Designing a minibinder against glutathione S-transferase

A phenylalanine on a loop, right beside another that ends a helix, marks the site on this target, a glutathione S-transferase from Pseudomonadota. The binder is a helical protein of 90 residues. Every structure and every effect on binding described here comes from a computer prediction, and none has been measured.

Target: MREIVTFLELYLELTVRELYPEAFFGGKVSDNVKERQLKLLTRYIPAFARLAKFSPYIAGDTFTLADCAAAVHLPLVSSCTKIIYGKDLLADLPVKDYLKTLSERPSVQKVNADRKANTELMLSRNK

Starting binder: SNLQRDMMAMVRRLGSLLAFFQRGYAKYLANGADPKAKRPKAIKEFIDLLAEFRRALKEAAEAGEGLNREVQEALDRLMKALEHFQEAFA

A model of the two together, with the target as the first chain:
């Protein structure tokens, strides 16, 4: 569990965050940085794939703190790499199905449903 | 406890990421970007991801003693800082 969180935060997020200004905020990141970060991610993503279990949770059959970190960072890594490099570097991992599994948990579904219902209620009141 | 410490460290790292976003955007503006340009969709999506993180952290904490006061306060500060960041660049 801690090893997966450390990897998500220090190897994936810290590496890809150098790309976020261009990916998300319209800034510029040098080609040298993009190439360097691609080399790092090319090593780190397969290493992450050996740590992550996706069965069905990131560390195994139990929902843990590691899933909290994965739920934030995996979508950001996927989106950023798709924008910067033209392809989702996590595409060969079962991230999409994993995130769907997380969204189907009763507690996640309840929060999402409450959020949608509140948004719809506020929009109808403003009409 | 070790769970409370791990949760606090995670919240602090997300705070560092937000500070990095703020510095990145300031550098973007300093390089001549139009401040009236449509704000990137990514901040809204990051807000949604952090809201789900807060809920997921609360669920993971239920295996122990829940979120202690320090972690809850740090989460609240993080969410407020993120909302201010979004509003400042609206």
């Amino acid at each position: 569990m801690r090893e997966i969180v450390t990897f998500l935060e220090l190897y994936l997020e810290l590496t890809v965050r150098e790309l976020y200004p261009e990916a998300f905020f319209g800034g510029k990141v040098s080609d040298n940085v993009k190439e360097r970060q691609l080399k790092l991610l090319t090593r780190y993503i397969p290493a992450f794939a050996r740590l992550a279990k996706f069965s069905p949770y990131i560390a195994g059959d139990t929902f843990t703190l590691a899933d909290c970190a994965a739920a934030v960072h995996l979508p950001l890594v996927s989106s950023c790499t798709k924008i910067i490099y033209g392809k989702d570097l996590l595409a060969d991992l079962p991230v999409k199905d994993y995130l769907k599994t997380l969204s189907e948990r009763p507690s996640v579904q309840k929060v999402n449903a409450d959020r949608k219902a509140n948004t719809e209620l506020m929009l109808s009141r403003n009409k | 406890s070790n769970l409370q410490r791990d949760m606090m460290a995670m919240v602090r790292r997300l705070g560092s990421l937000l500070a990095f976003f703020q510095r990145g955007y300031a550098k973007y503006l300093a390089n001549g970007a139009d401040p009236k340009a449509k704000r990137p969709k990514a901040i809204k999506e990051f807000i949604d991801l952090l809201a789900e993180f807060r809920r997921a952290l609360k669920e993971a904490a239920e295996a122990g003693e829940g979120l202690n006061r320090e972690v809850q306060e740090a989460l609240d500060r993080l969410m407020k800082a993120l909302e201010h960041f979004q509003e400042a660049f609206a």

Each design makes one or more swaps in the current lead, the best binder so far, and is compared with it.

Is A60G a favourable change for binding the target?

Result: No, it is predicted to be unfavourable. Ala60, in the binder's second helix, rests against target Phe63. Glycine only grazes that ring, and the binder settles differently. Losing the methyl group probably costs both contact and helix stability.

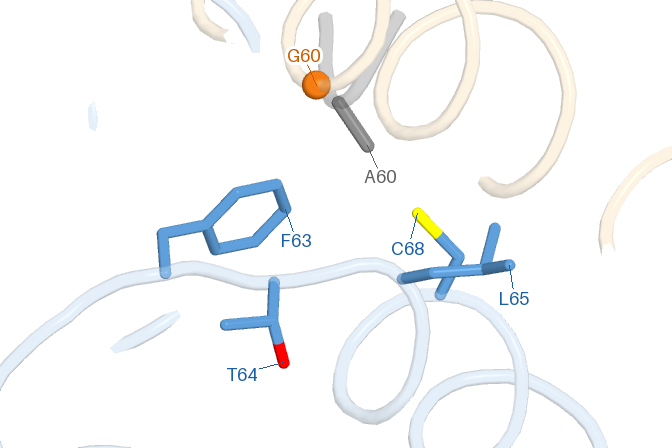
A60G beside target Phe63, Thr64, Leu65 and Cys68, with the old side chain in gray, the new one in orange and target residues in blue. Only one of the repeated predictions is pictured each time, with dashes for its possible hydrogen bonds; the text counts only contacts that most of the models share.

Does F46I make this a better or a worse binder?

Result: A far worse one, by prediction. Phe46 in helix 2 lies against target Leu76, whereas isoleucine meets target Phe24. The binder moves, losing contacts with target Ala69 and Tyr20 and the salt bridge from its Glu59 to target Arg105. The shorter, branched side chain seems unable to replace the ring.

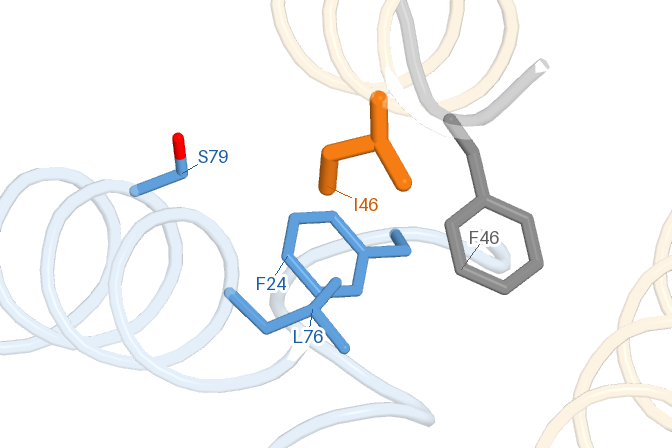
F46I near target Phe24, Leu76 and Ser79, with the old binder overlaid on the new pose.

Does A26K+A51E strengthen binding?

Result: Yes, predicted binding is stronger, and this becomes the current lead. Position 26 in helix 1 has no lasting target contact before or after. In helix 2, Glu51 brushes target Arg115, which alanine did not. Opposite charges may help there, but neither swap is tested alone.

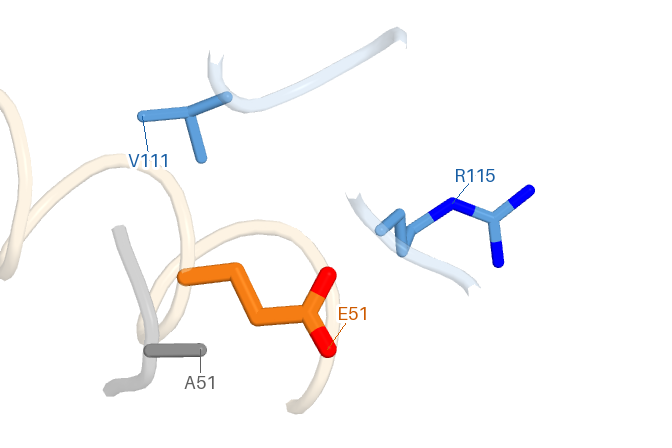
A51E with target Val111 and Arg115.

Does E62D help or hurt?

Result: It helps in the model and is carried forward. Neither acid at this helix 2 position holds a target contact. Nearby, binder Glu59 now lies against target Ser107, so the benefit may be indirect.

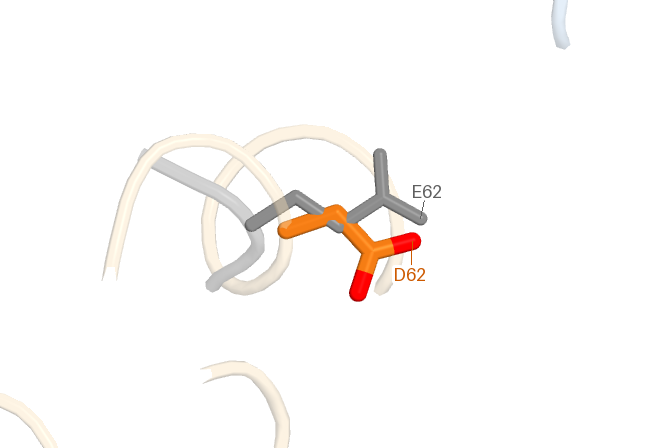
E62D, with no target residue near enough to draw.

Does the M10I variant outperform the current lead?

Result: No, it is predicted to underperform. Met10 in helix 1 reaches target Val5, Leu65 and Ala69, while isoleucine misses Ala69. Binder Arg13 trades its salt bridge with target Glu9 for one with Glu13, and comes near the like-charged target Arg17. Methionine's flexible reach appears to suit this nonpolar patch.

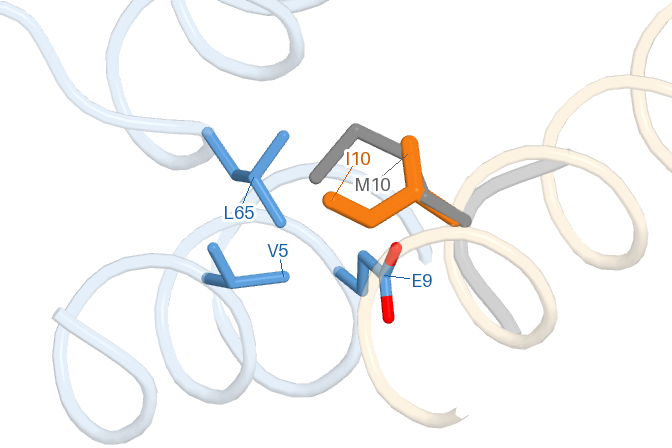
M10I with target Val5, Glu9 and Leu65, the old binder overlaid on the new pose.

Could you say whether E45L+R54L is favourable?

Result: The prediction is strongly unfavourable. In helix 2, Glu45 only skims target Ser79, and its replacement leucine lies against target Pro75. Position 54 stays clear of the target. The contacts do not explain the drop, and neither swap can be blamed alone.

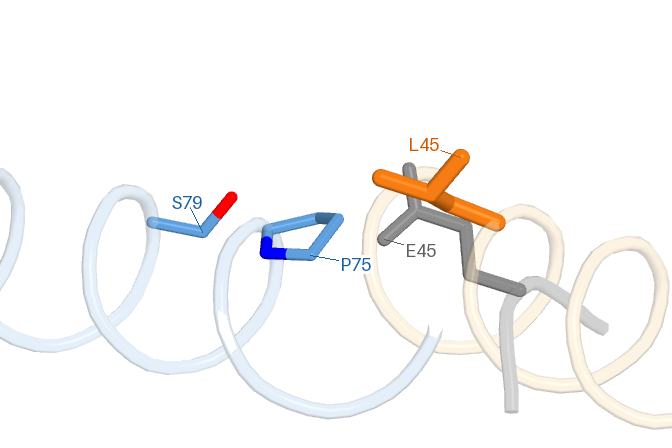
E45L with target Pro75 and Ser79.

Does L14A leave a better or a worse binder?

Result: A worse one, as modelled. Leu14 in helix 1 lightly touches target Val72 and His73. Alanine reaches neither, and binder Phe46 loses target Leu76. The leucine may support its neighbours at the interface.

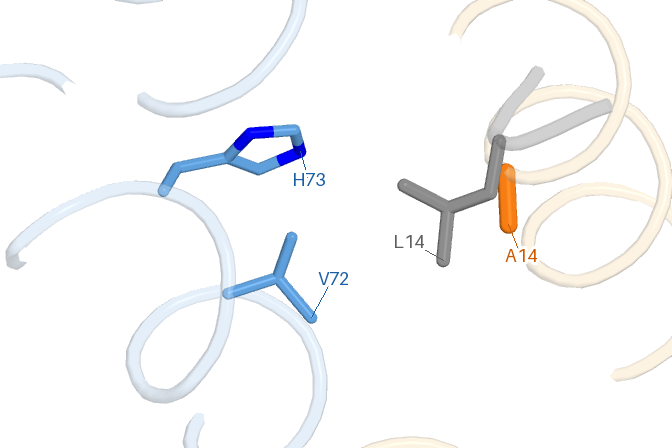
L14A with target Val72 and His73.

Does A60N strengthen binding?

Result: No, binding is expected to weaken. Asparagine keeps alanine's contact with target Phe63 and adds Thr64, but binder Glu59 no longer rests on target Ser107. Both glycine and asparagine form helices less readily than alanine, which could explain both results at this position.

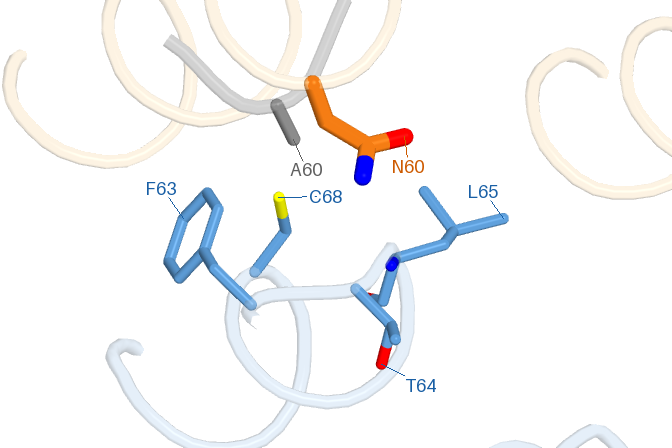
A60N with target Phe63, Thr64, Leu65 and Cys68.

Does L17M+G24S help or hurt?

Result: It hurts badly in the prediction. In helix 1, Leu17 contacts target Arg17 and Tyr20, whereas methionine turns to target Glu13, His73 and Leu76. Ser24 meets target Phe25 more fully than glycine did, and binder Tyr25 joins it, while binder Glu59 eases off target Ser107. Leucine's lost fit may matter, though the swaps are not separated.

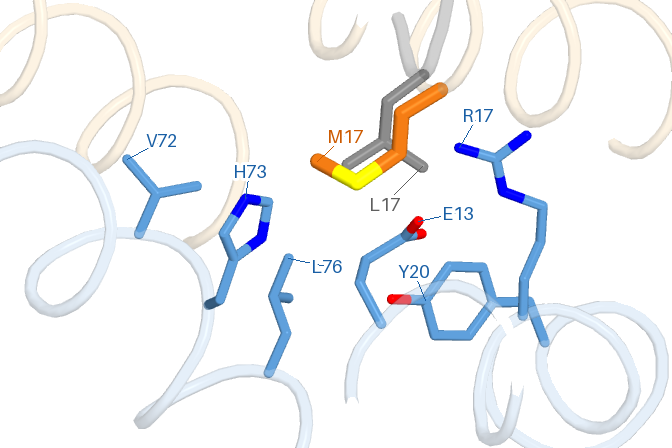
L17M among target Glu13, Arg17, Tyr20, His73 and Leu76.

Does the F20I variant outperform the current lead?

Result: No, they are predicted to perform alike. Phe20 in helix 1 spreads over target Arg17, Tyr20, Pro21 and Phe25, and isoleucine keeps only Arg17. The ring's wider contact seems dispensable here. Phenylalanine stays.

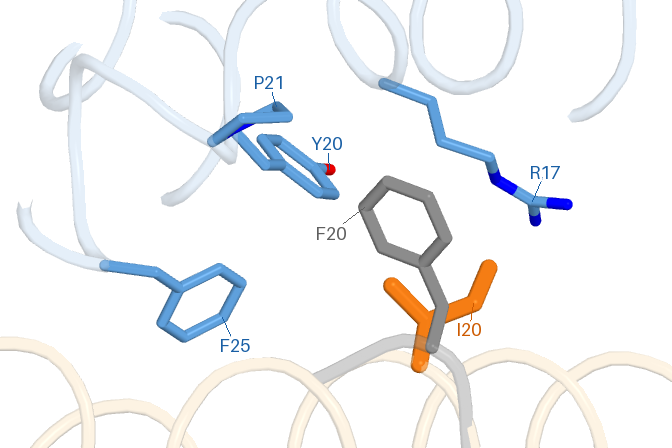
F20I with target Arg17, Tyr20, Pro21 and Phe25.

Is A56L a favourable change?

Result: It is computed to be neutral and is not kept. Ala56 in helix 2 just reaches target Phe63 and Cys68. Leucine sits firmly against Phe63, and binder Tyr25 gains contact with target Phe25. There is apparently room for more bulk, but no reward.

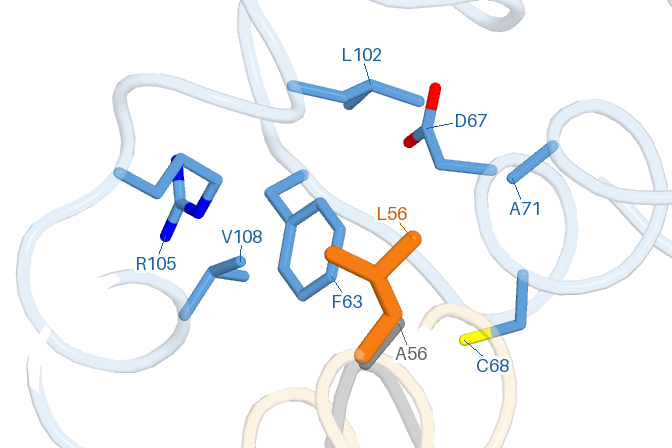
A56L near target Phe63, Cys68, Ala71, Leu102 and Arg105.

Does A56V make a better or a worse binder?

Result: A much worse one, by prediction. Valine turns alanine's light contacts with target Phe63 and Cys68 into close ones. Binder Tyr25 again gains target Phe25, but binder Ile43 loses it and Glu59 eases off target Ser107. Since the larger leucine is tolerated, the likely problem is valine's branching next to the helix backbone.

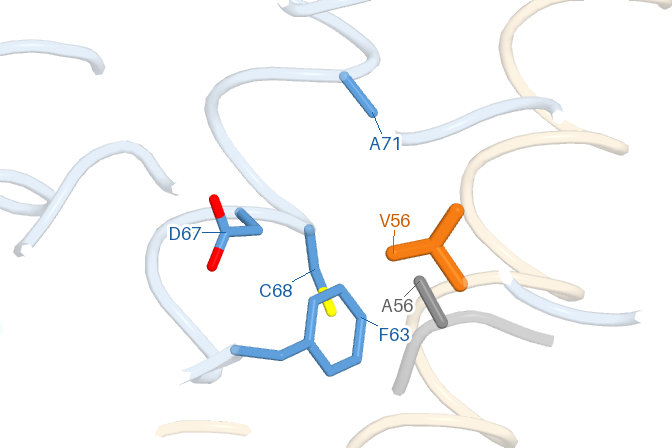
A56V with target Phe63, Asp67, Cys68 and Ala71.

Does E59S strengthen binding?

Result: No, predicted binding gets far weaker. Glu59 in helix 2 lies against target Phe63, forms a salt bridge with Arg105 and hydrogen-bonds to Ser107. Serine only grazes Phe63 and Ser107, presumably lacking both the length and the charge for this spot.

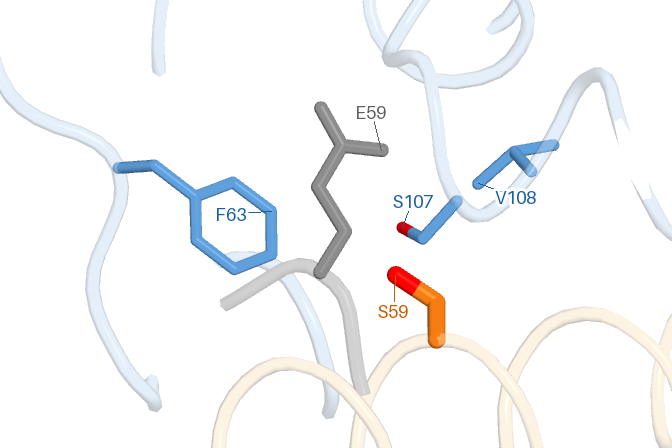
E59S with target Phe63, Ser107 and Val108, the old binder overlaid on the new pose.

Does F21Y help or hurt?

Result: It hurts in the model. Phe21 in helix 1 nestles among target Tyr20, Phe24 and Phe25, and tyrosine loses Phe24. Binder Leu17 gains target Glu13, but binder Ile43, Phe46 and Glu59 each give up a contact. The added hydroxyl probably fits poorly in this aromatic cluster.

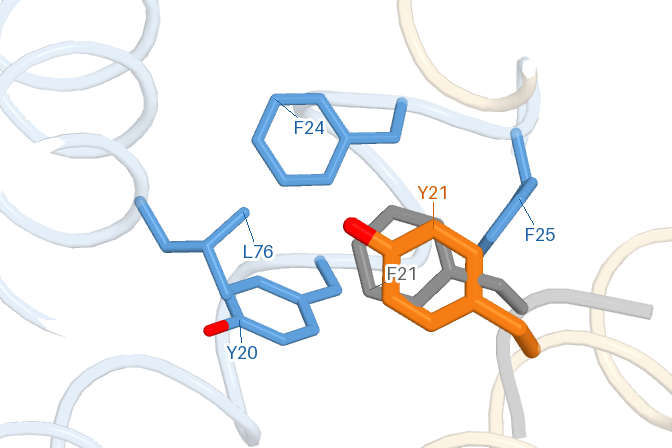
F21Y with target Tyr20, Phe24, Phe25 and Leu76.

Does the L17V variant outperform the current lead?

Result: No, it is predicted to fall far short. Valine gives up leucine's contacts with target Arg17 and Tyr20 and meets target Glu13. The methionine design lost the same partners, suggesting that leucine's particular shape counts for more than being nonpolar.

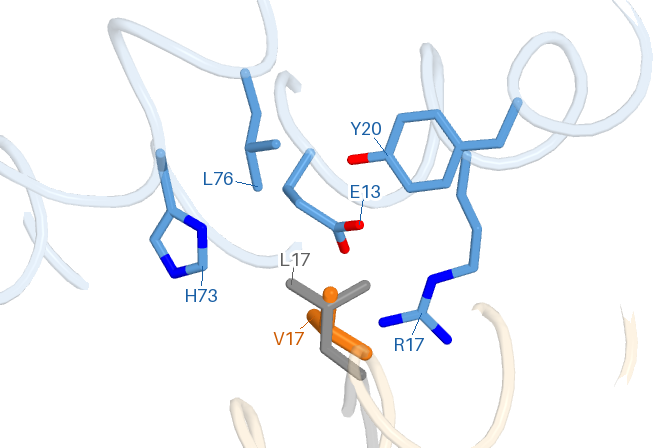
L17V among target Glu13, Arg17, Tyr20, His73 and Leu76.

Could you say whether Q22K is favourable?

Result: Yes, the prediction is strongly favourable, and this becomes the current lead. Position 22 in helix 1 has no lasting target contact as either residue, yet the binder repositions. Its Leu17 and Phe21 gain target Leu76, and its loop residue Leu67 reaches target Phe63. In helix 2, Ala42 leaves target Phe24, and Leu49 leaves target Pro75 and Leu76. The gain likely comes from the new arrangement, though the contacts do not show why lysine prompts it.

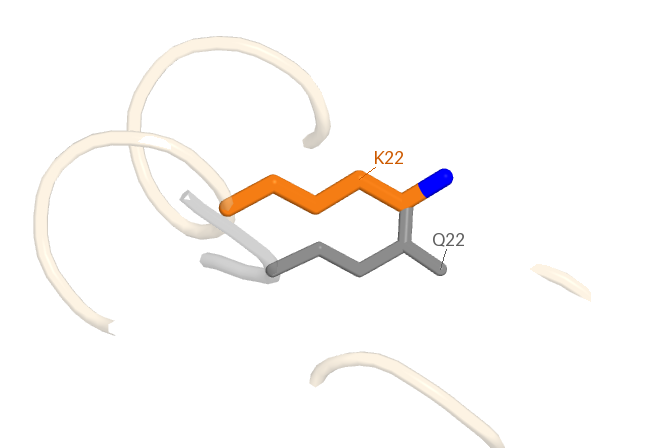
Q22K, with no target residue near enough to draw.

Does E73L give a better or a worse binder?

Result: Neither; predicted binding stays comparable, and the swap is dropped. Glu73 in helix 3 has no lasting target contact, while leucine meets target Val111. This extra nonpolar contact seems to add little.

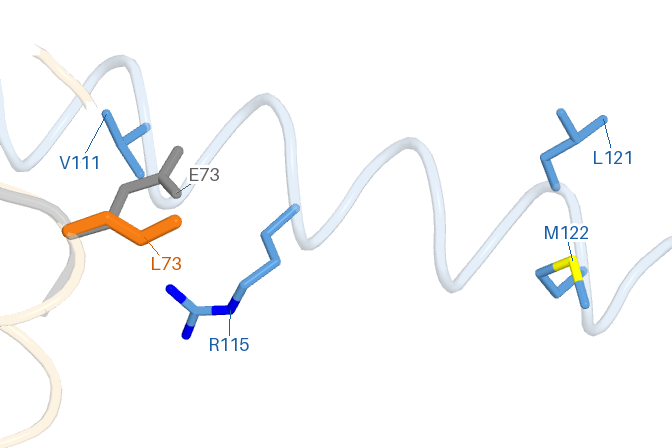
E73L near target Val111, Arg115, Leu121 and Met122.

Does Y25L+Q86I strengthen binding?

Result: No, modelled binding stays about the same, so the current lead stands. Position 25 in helix 1 skims target Phe25 either way. Gln86 in helix 3 hydrogen-bonds to target Ser79 and the backbone of Pro75; isoleucine touches both without those bonds. Binder Leu17 loses target Leu76, and binder Arg69 nears the like-charged target Arg115. Gains and losses may be cancelling.

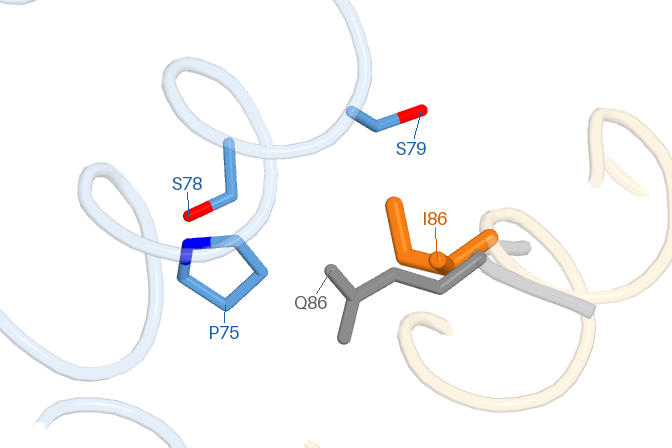
Q86I with target Pro75, Ser78 and Ser79.

Does Y25W help or hurt?

Result: Neither, by prediction, and it is not kept. Like tyrosine, tryptophan only brushes target Phe25, and binder Gln86 loses its hydrogen bond to the backbone of target Pro75. The larger ring apparently finds nothing more to hold.

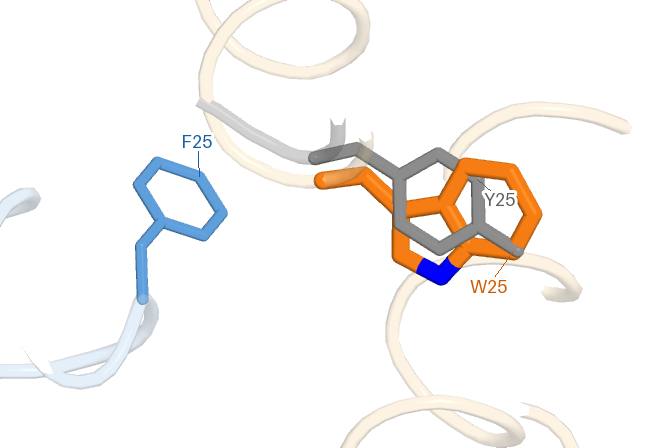
Y25W with target Phe25.

The best design overall carries Q22K+A26K+A51E+E62D. It is predicted to bind far better than the starting binder, with a confidently modelled interface.

Final binder: SNLQRDMMAMVRRLGSLLAFFKRGYKKYLANGADPKAKRPKAIKEFIDLLEEFRRALKEAADAGEGLNREVQEALDRLMKALEHFQEAFA

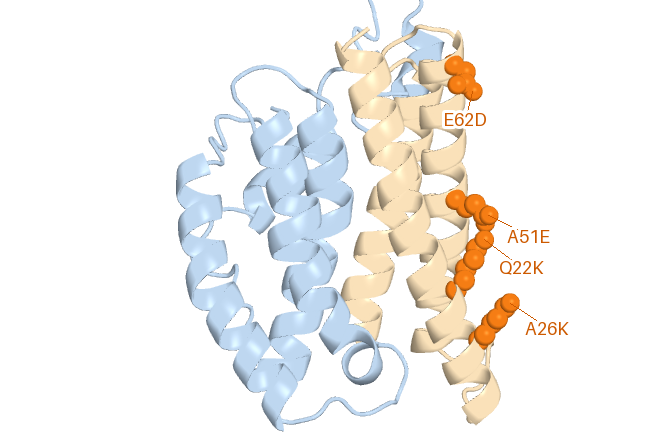
The final complex, with the target in pale blue, the binder in pale orange and the changed side chains as orange spheres.

What does this target want from a binder?

The predictions favor a well-fitted nonpolar face. Binder Phe21 belongs among target Tyr20, Phe24 and Phe25, with leucine at 17, methionine at 10 and phenylalanine at 46 serving the surface from target Val5 and Leu65 to Leu76. Leucine is preferred to alanine at 14, while binder positions 20 and 25 seem more forgiving.

The models also place an acid at target Arg105. Binder Glu59 fills that role in the earlier arrangement, where serine is costly, and Asp76 fills it in the final one. There, binder Leu67 and Leu75 cover target Phe63 and Cys68, and Met79, Leu82, Phe85 and Phe89 extend the nonpolar face along helix 3, although none of these is tested by a swap. Binder Asp6 and Arg13 pair with target Arg2 and Glu9.

The predictions argue against branching next to the backbone at binder positions 10, 17, 46 and 56, a hydroxyl on the ring at 21, and glycine or asparagine at 60. Simply adding nonpolar contact brings no computed gain. The improvements come from charged residues with little or no target contact, so such positions are worth exploring while the central side chains are preserved.